Side-chain swaps in a minibinder against a nucleotidyltransferase

The binder covers a mostly helical surface of a nucleotidyltransferase, where aromatic rings and leucines lie among acidic side chains. The target sequence shown may be one domain of the full protein, and the binder is a 66-residue minibinder.

Target sequence: MAKDDFFRKELVAELRRIELMMKRAETIEKKIYYFSAAYGITGRTLRYSFAEDYLLADFVLNTSYNGLMERFKRLRSGDATVELEPVHFERIQDGLRMLADAFESETSILAPLEQILTAMYATTGPGNYLREKGQLNL

Starting binder: MSKKRGIEALEGAKKLAVRILKADPKEAQELYEKLAKEIENGSDDPEEVKDLIYKKMEELANYFSR

This is the structural model for those sequences.
């Protein structure tokens, strides 16, 4: 439908813009802030188009944001087990680009989502206390 | 067909659990089928179906991340 094409094209454009804004952000806090817009976009798209790919993307992006925000809060409070490194954000950014490409080409979104989740997972480091307490929704 | 779309999303979550959480594929398939049936047997109200789908995806992810 023409309406579904519009929402998909808007989603693609917004995801690409978010990736660029994250790349330009100079602080971890700003990177996470811009990333939060990604699940906002998928949530908005879901209000107008109820599709399985939007549901899965929204769930994964929301899960990843909550994980990143929790780790950021712990990092600010001095938790030494948290590993929020530039490489993790680079992988998330590349995952967003791949996600936008997948939506645009109407191909599987599983690989992009896997990359985003895996990068978020890696920010907890080996034996991360949050994972052992079940605070990660993976 | 909200339930159908939600069950397809749940299958995606199962695939991610196998790939990322190293869930046993047979166990993941069995849990997916159980949770999909719970979605089918649940409310038909669109908003409640959406919440139920999210809960089932969360249940699947939590089961394999313990």

All structures and binding effects described here come from computation, not from measurement. Each mutant carries one swap in the binder and is compared with the parent sequence, meaning the best design so far.

The first swap is Leu21 to Val, in helix 1, where the leucine has no consistent contact with the target. The likely effect is that binding gets neither stronger nor weaker. The valine meets target Phe50, Ala51 and Glu52, but the whole binder sits differently in this model, so these are not simple additions to the old interface. Leu21 stays.

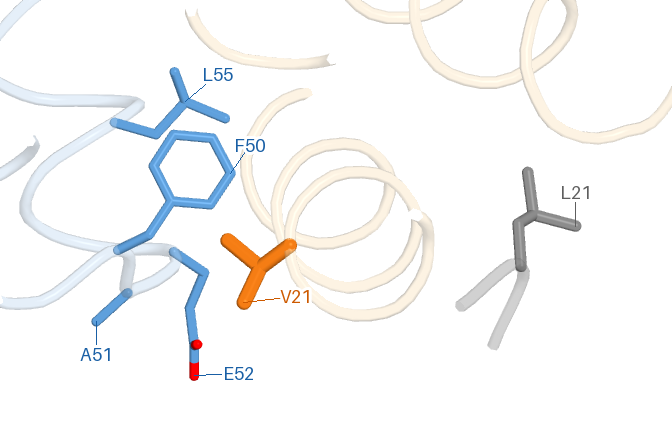
Leu21 to Val, with the old binder laid onto the new pose, the old side chain gray, the new one orange, and target Phe50, Ala51, Glu52 and Leu55 blue. Throughout, dashed lines are the polar contacts of just the one model drawn; the discussion ignores those that don't recur across predictions.

Ala61 to Phe changes a helix 3 residue that makes no lasting contact with the target. With this swap included, the binder is predicted to outbind the parent sequence. The new ring rests against target Phe59 and Leu117, and probably buries hydrophobic surface that a methyl group cannot reach. Phe61 is carried forward.

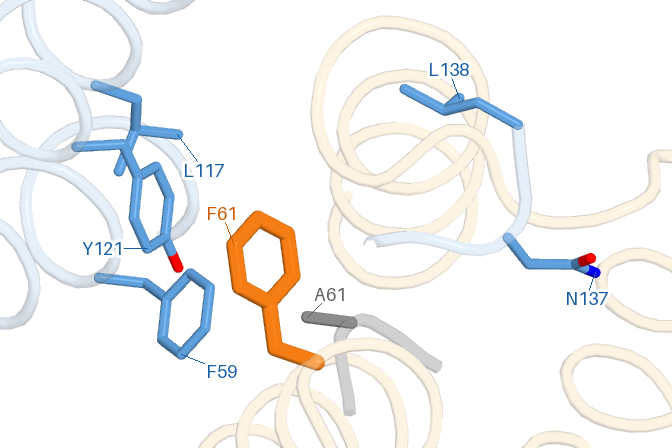
Ala61 to Phe, with target Phe59, Leu117 and Tyr121.

Met1 to Tyr alters the binder's N-terminal loop, where the methionine lies against target Phe50. The short version: likely no change in binding. The tyrosine finds no steady partner, which suggests that the methionine's contact contributes little. The swap is not kept.

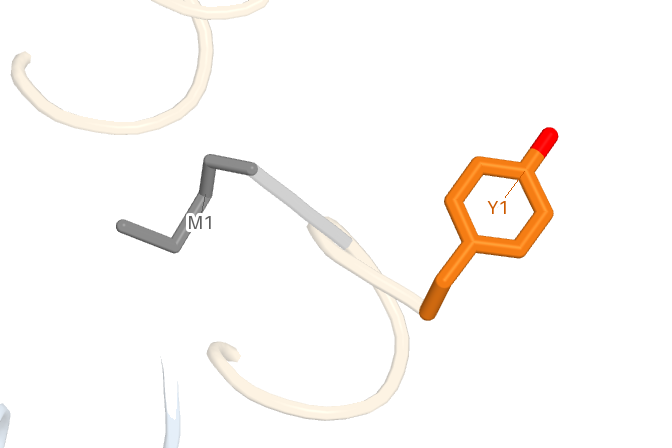
Met1 to Tyr, with the old binder laid onto the new pose and no target residue near enough to draw.

Lys15 to Arg replaces a helix 1 residue that only grazes target Leu110. This mutant should bind about as well as the parent sequence. Arginine keeps both the positive charge and the marginal contact, so the target probably sees little difference. Lys15 remains.

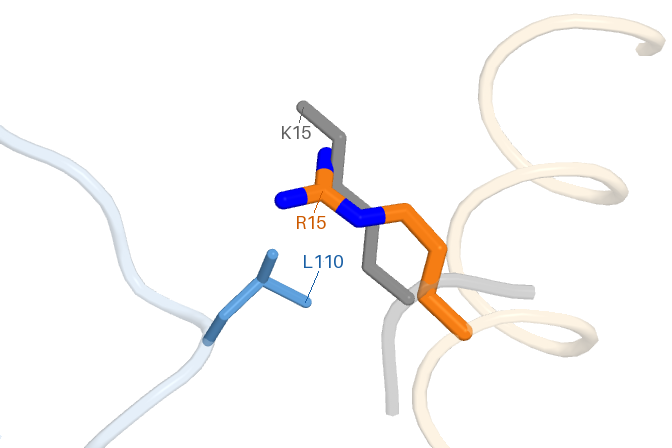
Lys15 to Arg, beside target Leu110.

Lys22 to His falls in a binder loop, where the lysine has no regular target partner. Predicted affinity is retained from the parent sequence. The histidine reaches target Leu130, but this contact apparently adds too little to matter, and Lys22 stays.

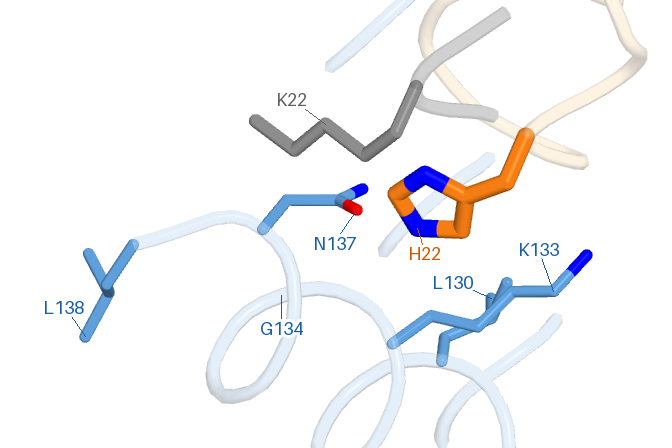
Lys22 to His, with target Leu130, Lys133 and nearby residues.

Glu8 to Asn changes a helix 1 residue that touches target Glu52, placing negative charge beside negative charge. The likely effect is that binding gets stronger. Asparagine keeps the contact without the charge, so relief of repulsion is a reasonable explanation. Elsewhere, binder Ser2 takes over from Met1 against target Phe50, binder Arg5 hydrogen-bonds to the Phe50 backbone, and binder Ile53 and Met57 lose contact with target Leu55. Asn8 joins Phe61 in the parent sequence.

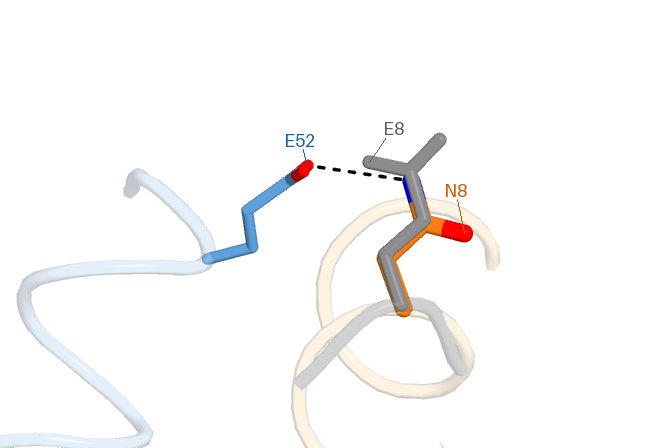
Glu8 to Asn, beside target Glu52.

Leu16 to Lys replaces a helix 1 leucine nestled against target Leu56, Leu110 and Glu114. As long as this swap is included, the binder is expected to fall far short of the parent sequence. No reliable bound arrangement emerges. Burying a charge among leucines probably costs more than the nearby glutamate can repay, and Leu16 stays.

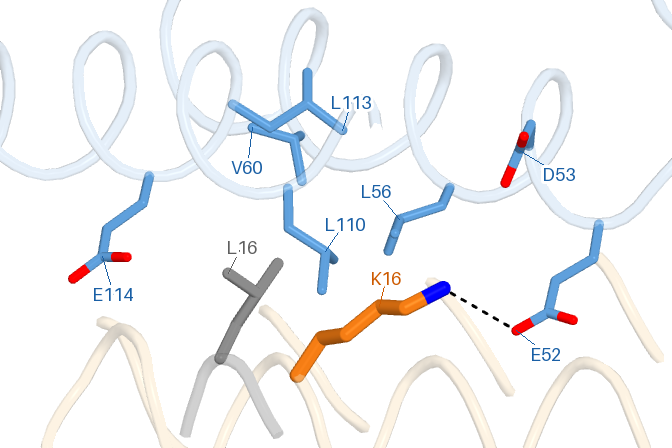
Leu16 to Lys, with target residues including Leu56, Leu110 and Glu114.

Met57 to Gly acts on helix 3, where the methionine leans on target Phe59. In short, binding is likely much worse. Glycine hardly reaches the ring, and binder Ile20 loses target Tyr121, although binder Ile53 picks up target Leu55 and binder Ser65 meets Tyr121. Removing the side chain probably leaves a gap, and glycine may also loosen the helix. Met57 is kept.

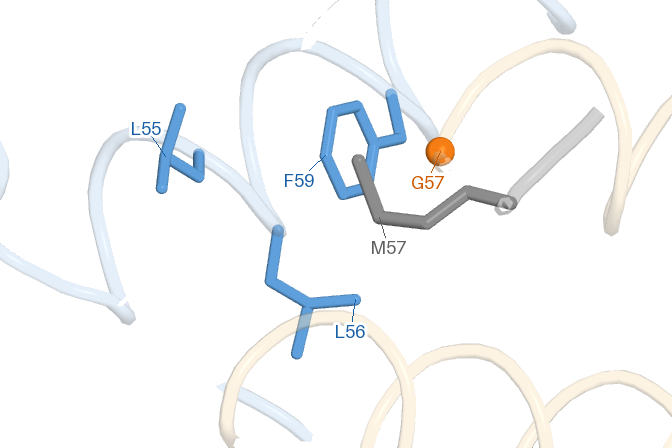
Met57 to Gly, with target Leu55, Leu56 and Phe59.

Leu21 to Glu returns to a helix 1 leucine that, in the current parent sequence, contacts target Tyr121. This mutant should bind far less tightly. It cannot be placed on the target with confidence, so any reason is tentative, but the tolerance for valine earlier suggests that the position needs a nonpolar side chain. The swap is dropped.

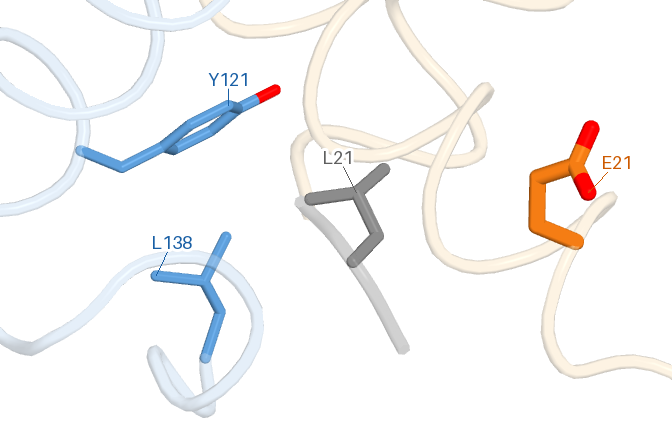
Leu21 to Glu, with the mutant laid onto the earlier design's pose near target Tyr121 and Leu138.

Arg19 to Glu reverses the charge of a helix 1 residue that lies against target Glu114 and forms a salt bridge with it. Predicted affinity is diminished versus the parent sequence. The new carboxylate sits close to that of Glu114, and the two presumably repel each other. Arg19 stays.

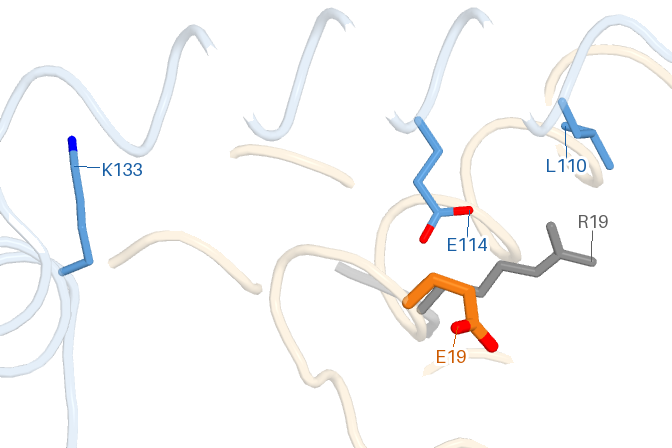
Arg19 to Glu, with target Leu110, Glu114 and Lys133.

Met57 to Leu revisits the helix 3 contact with target Phe59. The likely effect is no real change in binding strength. Leucine maintains that contact, while binder Lys15 settles against target Leu110 and binder Tyr54 against target Leu55. Taken with the glycine mutant, this suggests that hydrophobic bulk matters more here than exact shape. The parent sequence keeps Met57.

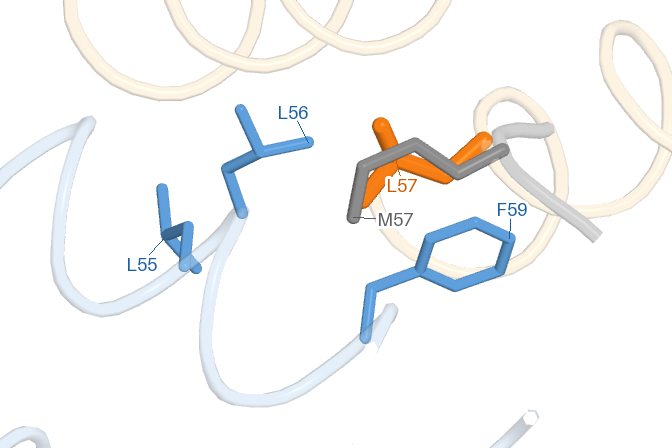
Met57 to Leu, with target Leu55, Leu56 and Phe59.

Arg19 to Phe puts an aromatic ring in place of the salt-bridge partner of target Glu114. With this swap, the binder is predicted to underperform the parent sequence by a wide margin. The ring touches Glu114 without pairing with its charge, and binder Arg5 loses its hydrogen bond and packing with target Phe50. A bulky nonpolar group may hinder the carboxylate's access to water. The swap is discarded.

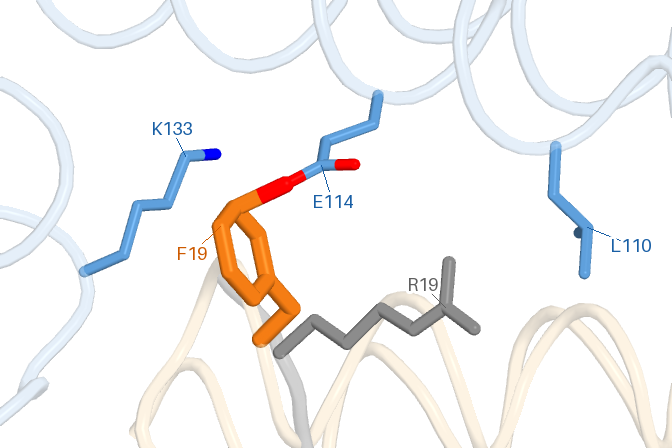
Arg19 to Phe, with target Leu110, Glu114 and Lys133.

Ile53 to Lys changes a helix 3 residue that just brushes target Phe50. The short version: likely far worse binding. The prediction gives no trustworthy complex, and losing so faint a contact does not explain that. Possibly a long, charged side chain cannot be accommodated here. The parent sequence is unchanged.

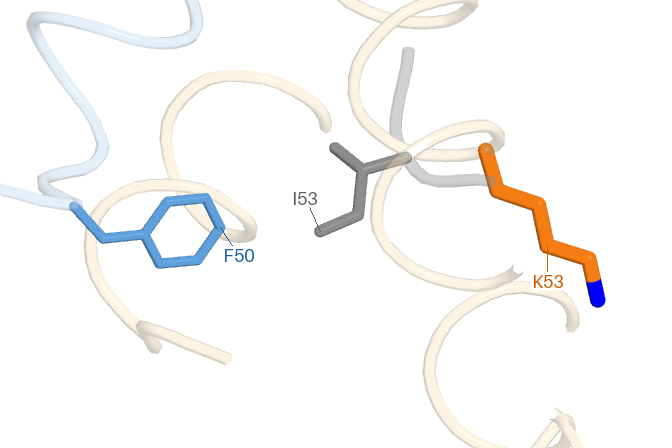
Ile53 to Lys, with the mutant laid onto the earlier design's pose near target Phe50.

Arg19 to Lys exchanges the arginine paired with target Glu114 for another basic residue. This mutant should bind as well as the parent sequence. Lysine preserves both the packing and the salt bridge, which plausibly makes it an equivalent neighbor for the acid, although binder Arg5 no longer rests on target Phe50. Arg19 remains.

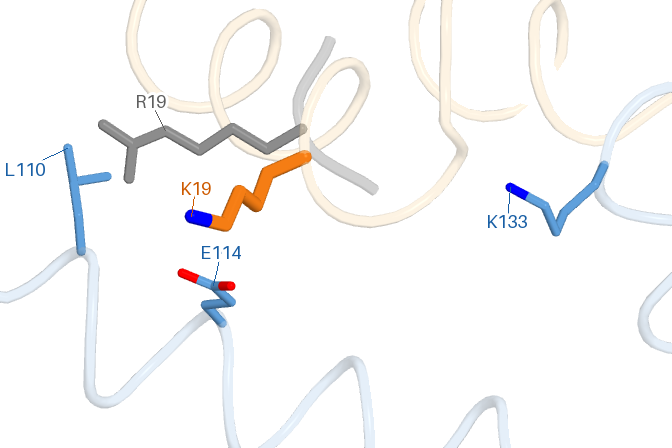
Arg19 to Lys, with target Leu110, Glu114 and Lys133.

Ile53 to Ala shortens the helix 3 side chain that skims target Phe50. Predicted affinity is greatly improved over the parent sequence. The alanine itself only grazes target Leu55, but its neighbors gain: binder Val49 meets target Phe50, binder Lys50 hydrogen-bonds to the backbone of target Leu46, and binder Met57 regains Leu55. A small side chain probably lets helix 3 seat more closely, which would also fit the poor result with lysine. Ala53 is carried forward.

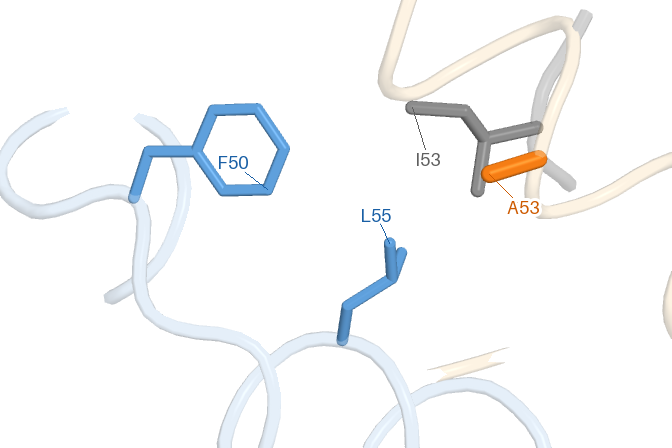
Ile53 to Ala, with target Phe50 and Leu55.

Arg19 to Pro again replaces the helix 1 arginine that bridges to target Glu114. The likely effect is that binding gets neither stronger nor weaker. Proline touches Glu114 with no salt bridge. Target Phe50 trades packing with binder Ser2, Arg5 and Val49 for binder Met1, which also reaches target Leu55, while Arg5 meets target Glu52. Proline usually strains a helix, and the contacts do not clearly explain its acceptance. The salt bridge seems dispensable, at least in this parent sequence, so glutamate and phenylalanine may suffer mainly from what they introduce. Arg19 stays.

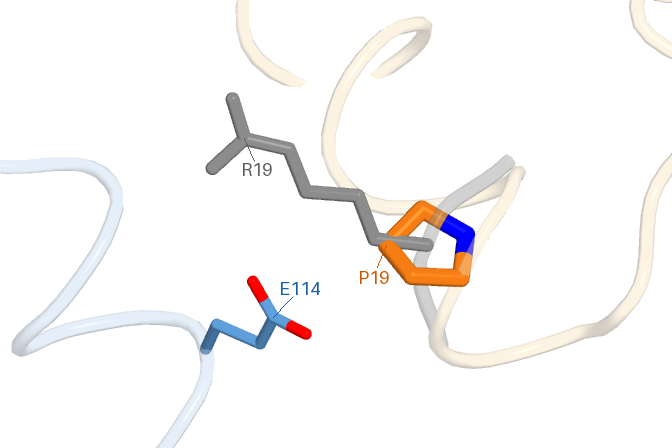
Arg19 to Pro, with the old binder laid onto the new pose beside target Glu114.

Asn8 to His replaces a helix 1 residue that by now both touches target Glu52 and hydrogen-bonds to it. As long as this swap is included, the binder is expected to underperform the parent sequence. Histidine keeps the contact but not the hydrogen bond. Binder Ser2 and Val49 leave target Phe50, and binder Lys50 loses its bond to target Leu46, while binder Met1 gains target Phe50 and Leu55 and binder Arg5 gains Glu52. The larger ring probably fits less well than the amide, and Asn8 is kept.

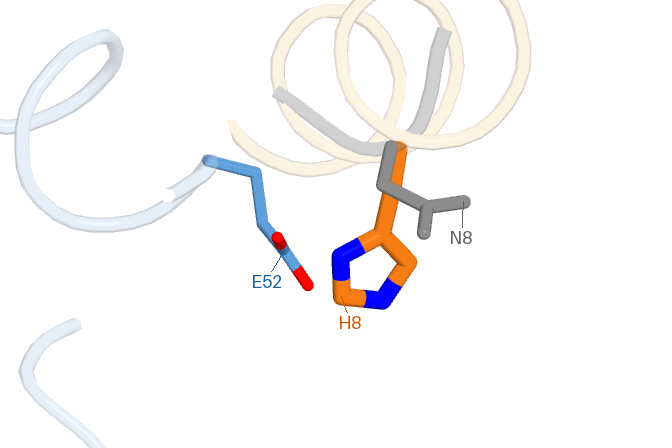
Asn8 to His, beside target Glu52.

Ala9 to Asp changes a helix 1 residue tucked against target Glu52 and Leu55. In short, binding is likely far worse. No dependable binding mode is found. Aspartate probably crowds a snug site while bringing negative charge next to Glu52, and Ala9 stays.

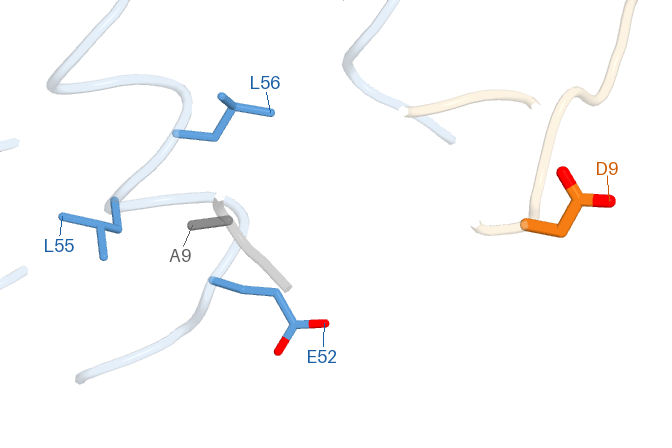
Ala9 to Asp, with the mutant laid onto the earlier design's pose near target Glu52, Leu55 and Leu56.

The best design of the series combines Ala61 to Phe, Glu8 to Asn and Ile53 to Ala. It is predicted to bind far better than the starting binder, and its interface is modelled with confidence.

Final binder: MSKKRGINALEGAKKLAVRILKADPKEAQELYEKLAKEIENGSDDPEEVKDLAYKKMEELFNYFSR

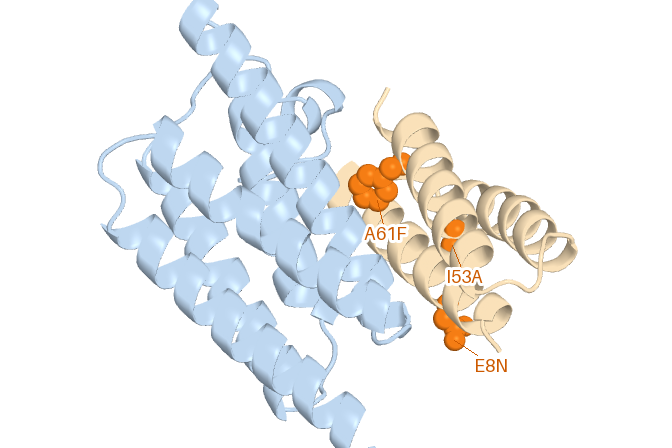
The final complex, with the target pale blue, the binder pale orange, and the side chains that differ from the start as orange spheres.

For this target, the predictions favor a hydrophobic face built from binder helices 1 and 3. It includes leucine at position 16 against target Leu110, a nonpolar residue at 21 near target Tyr121, methionine or leucine at 57 against target Phe59, and phenylalanine at 61 across target Phe59 and Leu117. Alanine is favored at 9 and 53, where the proteins seem to need room to approach each other.

Beside the target's acids, the predictions favor a compact, neutral asparagine at binder position 8, facing target Glu52. Arginine or lysine suits position 19, facing target Glu114, though proline is tolerated. The choices they disfavor in the binder are acids at 8, 9 and 19, histidine at 8, phenylalanine at 19, glycine at 57, and charge at otherwise nonpolar sites, such as lysine at 16 or 53 and glutamate at 21.